Nanobody substitutions against a Listeriaceae PglD N-terminal domain-containing protein

The target is a PglD N-terminal domain-containing protein from Listeriaceae: MKNVIIVGAGGHSKVAQECIQQQGEYKIVGILDNKFTAYEKIGEQFYAPFTDFEQFKNETDYWFIAIGDNKVRAKVAEQLGDVAYATIIHPTAIVSQTATIEPGSIIMPVTVIQPDAIVGRHTIINTGAIIEHDVIISESAHISPRATITGGVKIGTCVHVGAAAVVNPQVQLGDYSIIGAGAVVTANTEPHQTYVGIPARKLEK

The starting nanobody, numbered sequentially along its chain, is: QLQLVESGGGLVQAGGSMRLSCAASRNIKDNYVGWHRQAPGKQRELVAKISSAGIGSADSVKGRFTISRDNTKNTVYLQMNSLKVEDTAVYYCAAVDFAEAEFYWGQGTQVTVSS

Modelled complex:
Amino acid sequence: MKNVIIVGAGGHSKVAQECIQQQGEYKIVGILDNKFTAYEKIGEQFYAPFTDFEQFKNETDYWFIAIGDNKVRAKVAEQLGDVAYATIIHPTAIVSQTATIEPGSIIMPVTVIQPDAIVGRHTIINTGAIIEHDVIISESAHISPRATITGGVKIGTCVHVGAAAVVNPQVQLGDYSIIGAGAVVTANTEPHQTYVGIPARKLEK
Amino acid sequence: QLQLVESGGGLVQAGGSMRLSCAASRNIKDNYVGWHRQAPGKQRELVAKISSAGIGSADSVKGRFTISRDNTKNTVYLQMNSLKVEDTAVYYCAAVDFAEAEFYWGQGTQVTVSS
């Protein structure tokens, strides 16, 4: 069983830790979060401030960043540098043999990832999401629960697709765009913009 | 602007071997790279892939084709053994740049397997 250190101890981390335990491939040896003020070992797991991460690089085989916010998760990945990342796949996920899940990503329960889909590093595919054939998801994206990403969609870096949203085939979502829950996205999105509604429209300021 | 150039194609007899090369214009160590092929009258299909997640190949070529990467040369190889006439196709190298979620394609190299 491979050792892993978790970065983050918030709500998403609770879900990620349960997924890791059910997958049964990694042993959580430590959890780092700046809400911990000092090193403490409780049972077989230790807890320490994230700012101390350098001293733990020889204490683990793998790292996993269990932080829901896309930009914060990406920033932590930059700070950790050249380390190996765990790939977390819940046993109830249905992942095609020809799909590719890059390290640092988590595939939550009851998800479906269809043939030739490619999921980039540090991406969250959340509970019940559907990723159809030939979808490309870039780094540090978050596909929220029950979202449906249809065939050939391209999703940029740090994109957040809200719960139960639908993205039509071949649509491209620009980097850092945000899709509101329940939205139906029928056209490409501009980077750094928020789209809501059915059909989804750019949220004007 | 990742550029990919395939080479190594040509004519080969059935049962023979051939190695294709895909040279990249920059470091592709962390990139997903796939070899695809398109036979006359057929859709382009993934044949083999390599990325940080590992190596994979299509069932139709499993055990016969092997993908590998030489990061010092920014090159991905496809070793094709026990070639069959139905392997005749144009072979394309493709890479994904995850920072942009873009597929980059080479222009292809012809492989012809004669009986």
């Amino acid at each position: 069983m491979k050792n892993v250190i978790i970065v983050g101890a918030g709500g998403h981390s609770k879900v990620a830790q349960e997924c890791i335990q059910q997958q049964g491939e990694y042993k959580i040896v430590g959890i780092l979060d700046n809400k911990f003020t000092a090193y403490e070992k409780i049972g077989e797991q230790f807890y320490a401030p994230f700012t101390d991460f350098e001293q733990f690089k020889n204490e683990t085989d793998y790292w996993f960043i269990a932080i829901g916010d896309n930009k914060v998760r990406a920033k932590v990945a930059e700070q950790l540098g050249d380390v190996a990342y765990a790939t977390i796949i819940h046993p109830t996920a249905i992942v095609s043999q020809t799909a590719t899940i890059e390290p640092g990503s988590i595939i939550m329960p009851v998800t479906v990832i269809q043939p030739d889909a490619i999921v980039g590093r540090h991406t969250i595919i959340n509970t019940g999401a559907i990723i159809e054939h030939d979808v490309i998801i870039s780094e540090s994206a978050h596909i929220s629960p029950r979202a449906t990403i249809t065939g050939g969609v391209k999703i940029g870096t740090c994109v957040h697709v809200g719960a139960a949203a639908v993205v039509n085939p071949q649509v491209q979502l620009g980097d850092y765009s945000i899709i509101g829950a329940g939205a139906v996205v029928t056209a490409n999105t501009e980077p750094h913009q928020t789209y809501v509604g059915i059909p989804a429209r750019k949220l004007e300021k | 602007q990742l550029q990919l150039v395939e080479s190594g194609g040509g004519l080969v007899q059935a049962g023979g071997s051939m190695r294709l090369s895909c040279a990249a214009s920059r470091n592709i160590k962390d990139n997903y790279v796939g070899w695809h092929r398109q036979a006359p009258g057929k859709q382009r299909e993934l044949v083999a892939k390599i990325s940080s997640a590992g190596i994979g190949s299509a069932d139709s070529v499993k055990g016969r084709f092997t993908i590998s990467r030489d990061n010092t040369k920014n090159t991905v190889y496809l070793q094709m053994n026990s070639l069959k006439v139905e392997d005749t196709a144009v072979y394309y190298c493709a890479a994904v740049d995850f920072a942009e979620a873009e597929f980059y394609w080479g222009q292809g190299t012809q492989v012809t397997v004669s009986s």

All structures and binding effects described here are computed rather than measured.

What happens with asparagine in place of the binder's Tyr32, arginine in place of Glu100 and glutamine in place of Glu102?

Result: Computed binding goes down sharply, so the starting design remains the incumbent, the best so far and the basis of each variant until bettered. Tyr32, in CDR1, originally rests against target Thr100 and Ile118, while both CDR3 glutamates make little contact. Losing the ring may matter most, but the variant has no reliable placement to inspect.

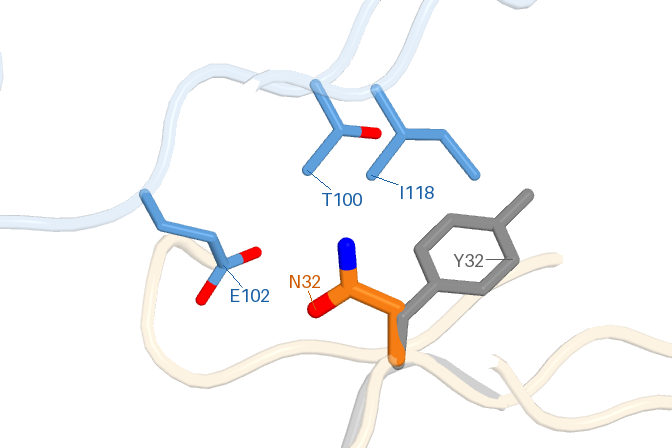
Asparagine in place of Tyr32 near target Thr100 and Ile118, with the old side chain gray, the new orange and the target's residues blue. These views use one predicted model apiece and draw its polar contacts as dashes; the description keeps to bonds found in a majority of the models.

What does isoleucine in place of Val96 do in CDR3?

Result: Computed binding is essentially unchanged, and valine stays. Valine grazes target Ile118 and Ile136; the larger isoleucine packs against Ile118 without evident benefit.

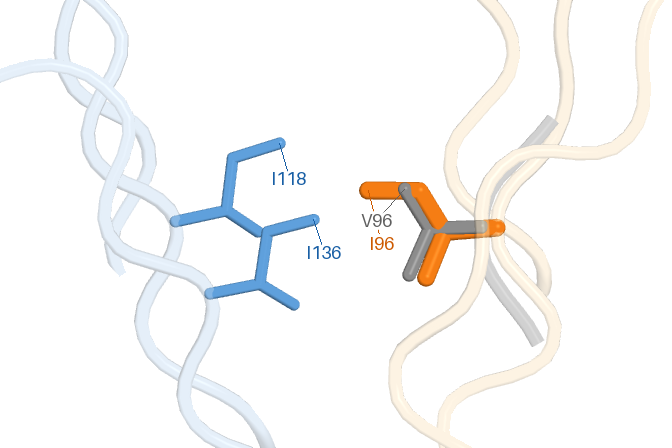
Isoleucine in place of Val96, beside target Ile118 and Ile136.

How does the binder fare with lysine in place of Ala53, serine in place of Glu102 and arginine in place of Phe103?

Result: It is predicted to bind far worse, with no dependable pose. In the incumbent, Ala53 in CDR2 touches target Glu102, and Phe103 in CDR3 covers target Ile118 and Ile136. Adding charges at these packing sites may be costly, though no substitution is tested alone.

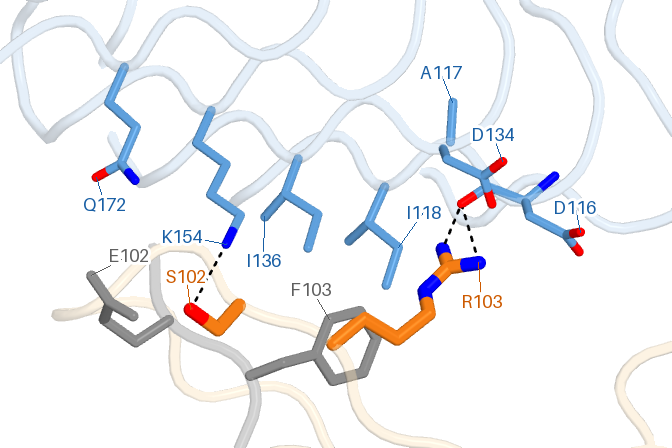
Arginine in place of Phe103 and serine in place of Glu102, near target Ile118, Ile136 and Lys154.

What follows from leucine in place of Lys49, in CDR2?

Result: Computed binding drops steeply. Lysine hydrogen-bonds to target Thr100 and the backbone of Thr98 and Ala99. Leucine's side chain cannot donate such bonds, which probably explains why no convincing complex emerges.

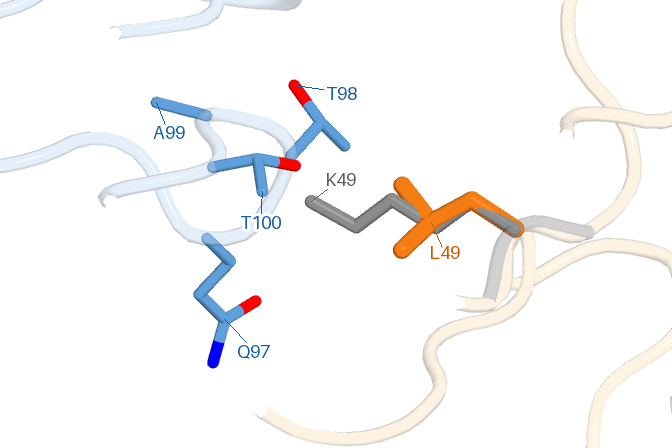
Leucine in place of Lys49, beside target Thr98, Ala99 and Thr100.

What about tryptophan in place of Ala101, in CDR3?

Result: This variant is predicted to bind much worse. Alanine lightly brushes target Ile136, Ser138, Lys154 and Ile155. The bulky indole may not fit there, although the variant's position is too uncertain to show a clash.

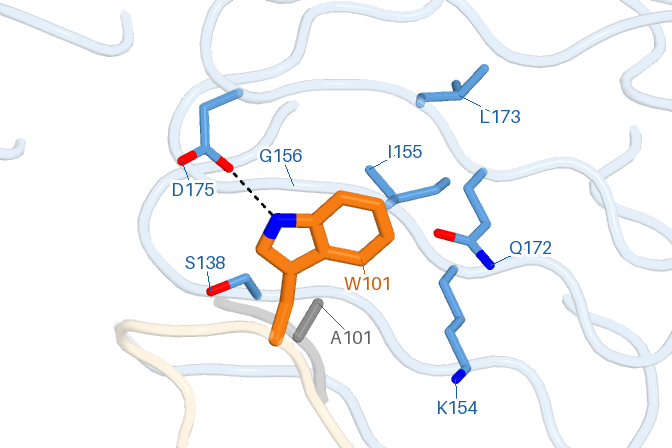
Tryptophan in place of Ala101, with target Ser138, Lys154 and Ile155.

How does CDR2 respond to tyrosine in place of Lys49, phenylalanine in place of Ser52 and asparagine in place of Ala53?

Result: Computed binding falls heavily, and no trustworthy pose remains. Losing lysine's hydrogen bonds could suffice, obscuring any effect of enlarging residues 52 and 53, which originally touch target Pro103 and Glu102 respectively.

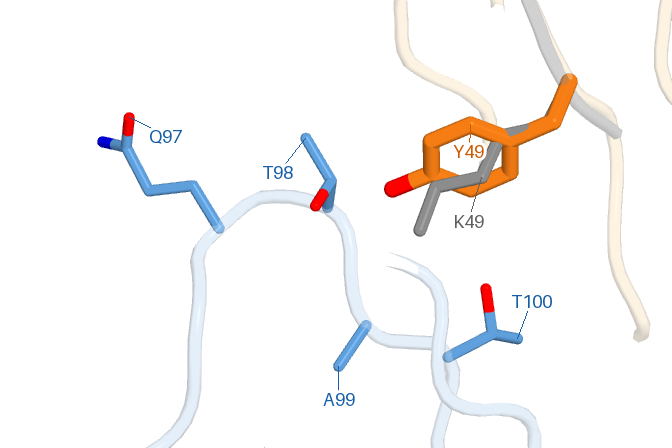
Tyrosine in place of Lys49, near target Gln97 through Thr100.

What is the effect of valine in place of Phe98, in CDR3?

Result: Much worse binding is predicted, without a settled pose. Phenylalanine lies against target Glu102, Ile118 and Gly120, while its backbone hydrogen-bonds to Ser138. Valine is also hydrophobic but presumably too short to span this surface.

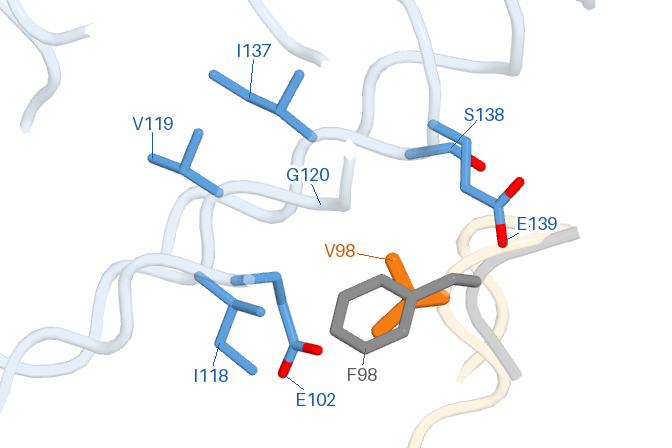
Valine in place of Phe98, with target Glu102, Ile118, Gly120 and Ser138.

What if the binder carries glutamine in place of Lys49 and arginine in place of Glu102?

Result: Computed binding goes far down, leaving the placement unresolved. Glutamine can donate hydrogen bonds but lacks lysine's charge and reach, while arginine brings positive charge near target Lys154. Either could contribute.

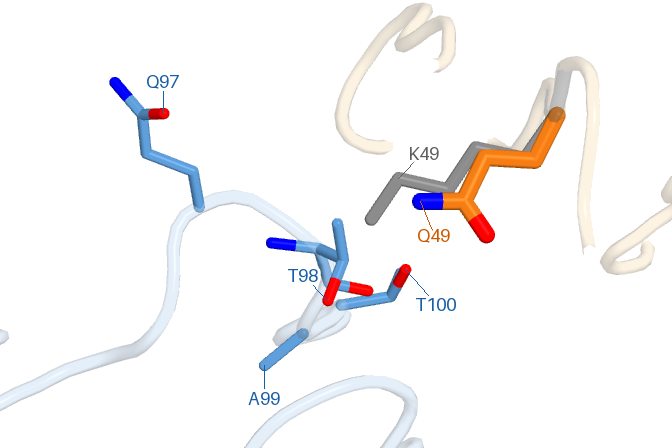
Glutamine in place of Lys49, beside target Thr98, Ala99 and Thr100.

How does glutamate in place of the binder's Lys49 compare?

Result: It is predicted to bind far worse and cannot be placed reliably. A carboxylate cannot donate hydrogen bonds to the target's backbone carbonyls, so polarity alone appears insufficient here.

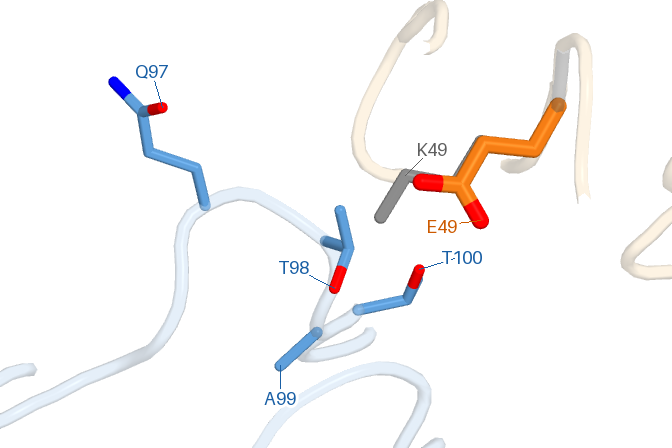
Glutamate in place of Lys49, near target Gln97 through Thr100.

What comes of asparagine in place of the binder's Tyr32, with valine in place of both Ala99 and Ala101?

Result: Computed binding declines greatly, with no clear pose. Both CDR3 alanines skim the target around Ser138, where valines might crowd it. Asparagine also removes tyrosine's packing, as in the first variant, so the causes remain entangled.

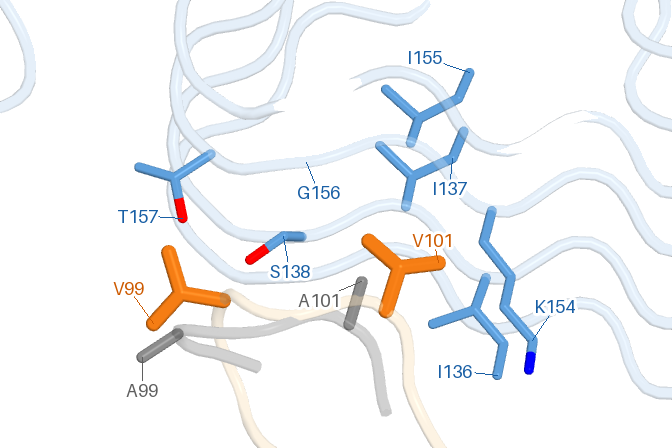
Valine in place of Ala99 and Ala101, near target Ser138, Lys154 and Thr157.

What happens with proline in place of the binder's Lys49, valine in place of Ala99 and tryptophan in place of Phe103?

Result: The variant is predicted to bind much worse, and its placement is uncertain. Proline cannot supply lysine's hydrogen bonds, so this says little about whether tryptophan suits target Ile118 and Ile136.

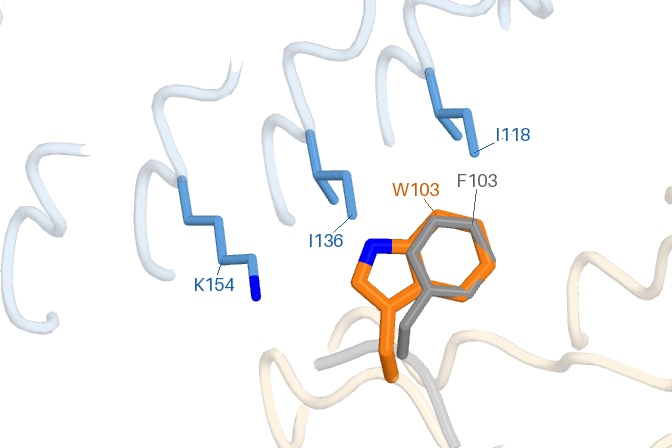
Tryptophan in place of Phe103, beside target Ile118 and Ile136.

What does proline in place of Tyr32 do in CDR1?

Result: Computed binding goes up, and this variant becomes the incumbent. Proline touches target Glu102 instead of Thr100 and Ile118. Binder Lys49 gains a hydrogen bond to the target's Gln97 backbone, framework Leu46 meets target Thr98, and Phe98 packs against target Ser138, although Ala53 leaves target Glu102. The compact, rigid ring may let the surrounding residues settle closer.

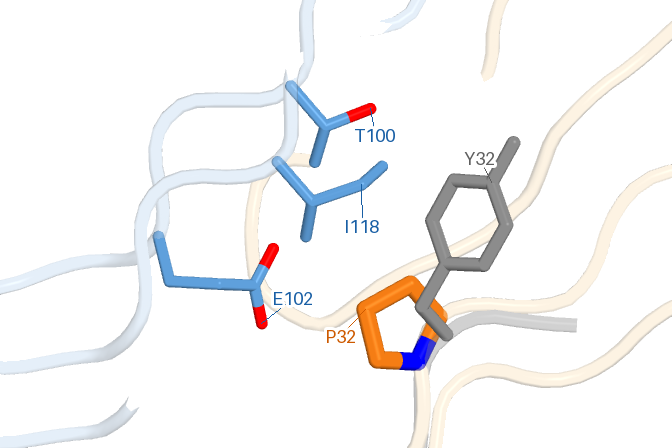
Proline in place of Tyr32, with target Thr100, Glu102 and Ile118.

What about arginine in place of Ser51 in CDR2, with threonine in place of Ala101 in CDR3?

Result: This variant is predicted to bind better, and both substitutions join Pro32 in the incumbent. Arginine trades serine's hydrogen bond to target Glu102 for bonds to Thr87 and the Ile101 backbone, lying along Thr100, Glu102 and Pro103. Binder Ser52 now bonds to that glutamate. Threonine, small and polar, packs against target Ile136 and Lys154 and hydrogen-bonds to Ser138. Either substitution could account for the gain.

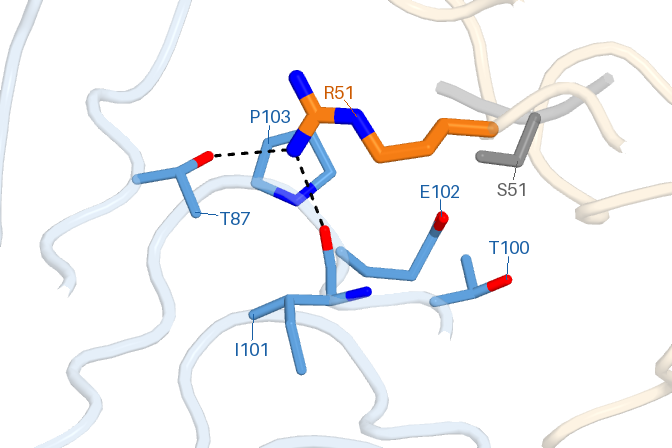
Arginine in place of Ser51, near target Thr87, Ile101 and Glu102.

How does the binder fare with aspartate in place of Pro32 and valine in place of Glu102?

Result: Computed binding goes down sharply, and no credible pose is found. In the incumbent, binder Glu102 forms a salt bridge with target Lys154, which valine cannot keep. Aspartate may also be repelled by the target's own Glu102.

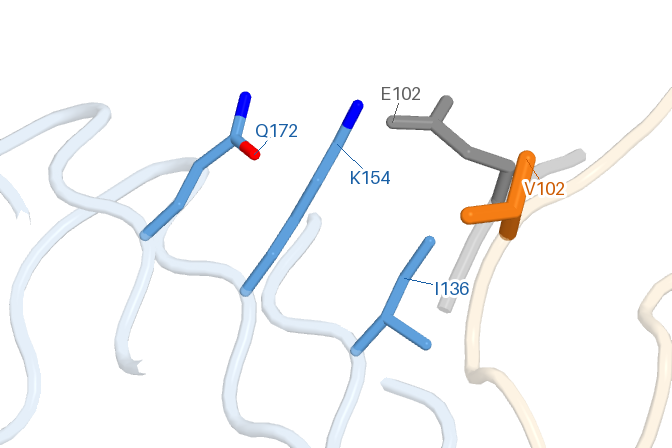
Valine in place of binder Glu102, near target Lys154 and Gln172.

What follows in CDR2 from glycine in place of Lys49 and leucine in place of both Ala53 and Ile55?

Result: Far worse binding is predicted, and the binder shifts. Leu53 finds target Ile89, Val95 and Ile101, but Gly49 and Leu55 make no lasting contact. Binder Arg51 loses its hydrogen bonds, and Asp30 its salt bridge to target Arg121. The new hydrophobic packing apparently cannot compensate.

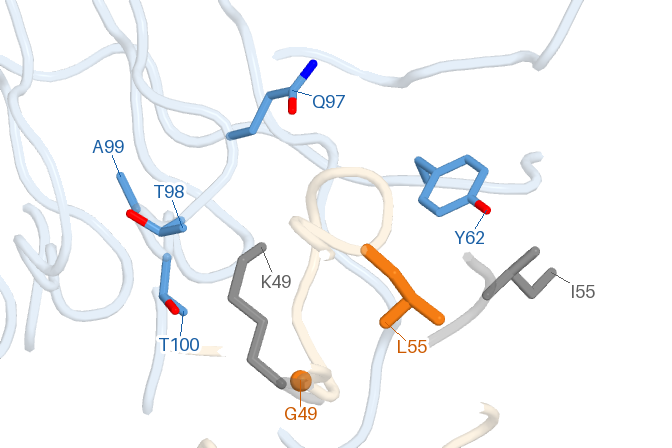
Glycine in place of Lys49 and leucine in place of Ile55, with target Tyr62, Thr98 and Ala99.

What is the effect of leucine in place of the binder's Ser52?

Result: Computed binding falls a long way. Leucine gives up serine's hydrogen bonds to target Glu102 for packing against Pro103 and Arg121. Binder Arg51's hydrogen bonds and Asp30's salt bridge also disappear, suggesting that leucine disrupts this incumbent's polar network.

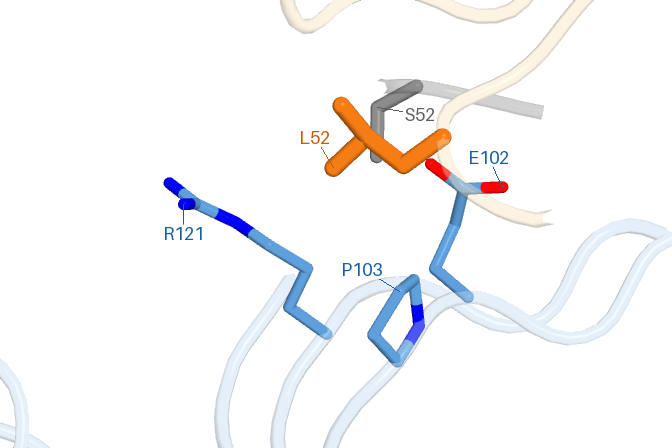
Leucine in place of Ser52, beside target Glu102, Pro103 and Arg121.

What if CDR2 carries isoleucine in place of Ser52 and tryptophan in place of both Ala53 and Ile55?

Result: The variant is predicted to bind much worse, with no secure placement. Serine's hydroxyl is lost, and large rings replace side chains that only graze target Pro103 and Tyr62. Lost bonding and crowding are both plausible causes.

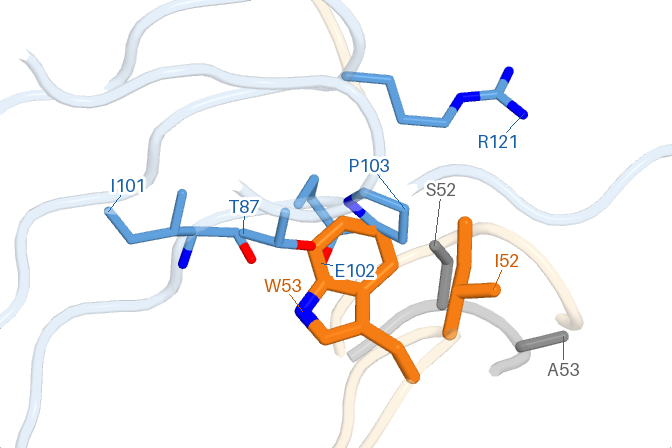
Tryptophan in place of Ala53 and isoleucine in place of Ser52, near target Glu102, Pro103 and Arg121.

What happens with serine in place of the binder's Arg51, leucine in place of Ser52 and arginine in place of Phe103?

Result: Computed binding goes up, making this the incumbent. Ser51 gives up arginine's contacts but hydrogen-bonds to target Glu102, as do the backbones of Leu52 and Ala53, while leucine packs against target Pro103 and Arg121. Arg103 exchanges hydrophobic packing for a salt bridge to target Asp134 and a hydrogen bond to the Asp116 backbone. Binder Thr101 also reaches target Ile155, although Asp30's salt bridge and Pro32's contact with target Glu102 are lost. Leu52 and Arg103 each appear in earlier losing variants, so context seems decisive: the smaller Ser51 may let the loop accommodate leucine, though no variant isolates that effect.

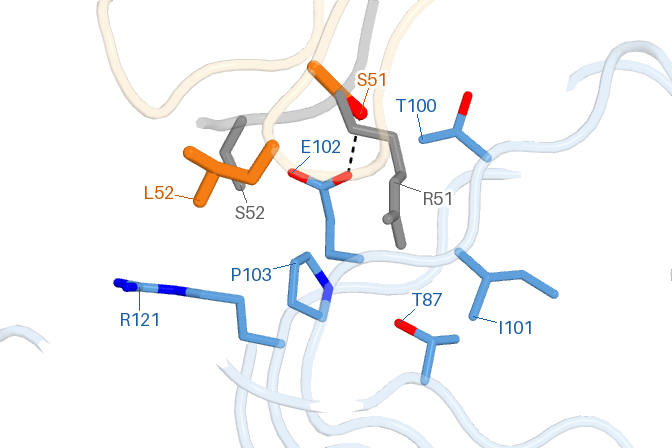
Serine in place of Arg51 and leucine in place of Ser52, with target Glu102, Pro103 and Arg121.

The best design overall differs from the start by Pro32, Leu52, Thr101 and Arg103, and is predicted to bind far better, with a confidently modelled interface: QLQLVESGGGLVQAGGSMRLSCAASRNIKDNPVGWHRQAPGKQRELVAKISLAGIGSADSVKGRFTISRDNTKNTVYLQMNSLKVEDTAVYYCAAVDFAETERYWGQGTQVTVSS

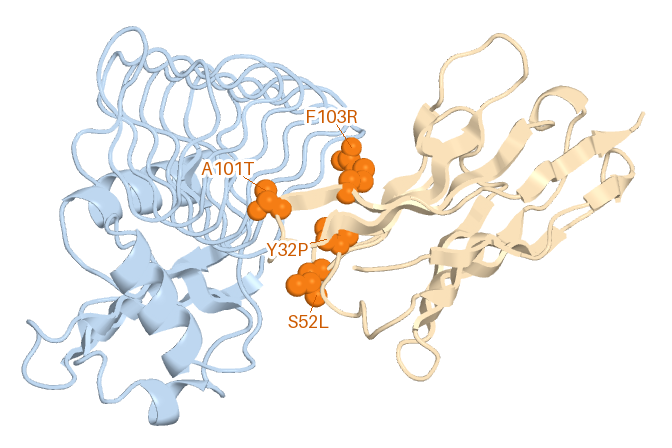
The final complex, with the target pale blue, the binder pale orange and side chains that differ from the start as orange spheres.

The predictions favor keeping the binder's Lys49, a long, positively charged donor for the target backbone at Gln97 and Ala99, and its Phe98, a broad ring across the surface around target Ile118 and Gly120. In CDR2 they favor hydrogen bonds to target Glu102, with leucine at binder position 52 in the company of Ser51 and Arg103.

Compact side chains suit binder positions 32 and 101: proline beside target Ile118, and threonine bonding to target Ser138. The best model also pairs opposite charges, binder Glu102 with target Lys154 and binder Arg103 with target Asp134, although neither these nor Thr101 are tested alone. The predictions argue against replacing the binder's Lys49, shrinking Phe98 to valine, putting tryptophan at 101 or setting Leu52 beside Arg51.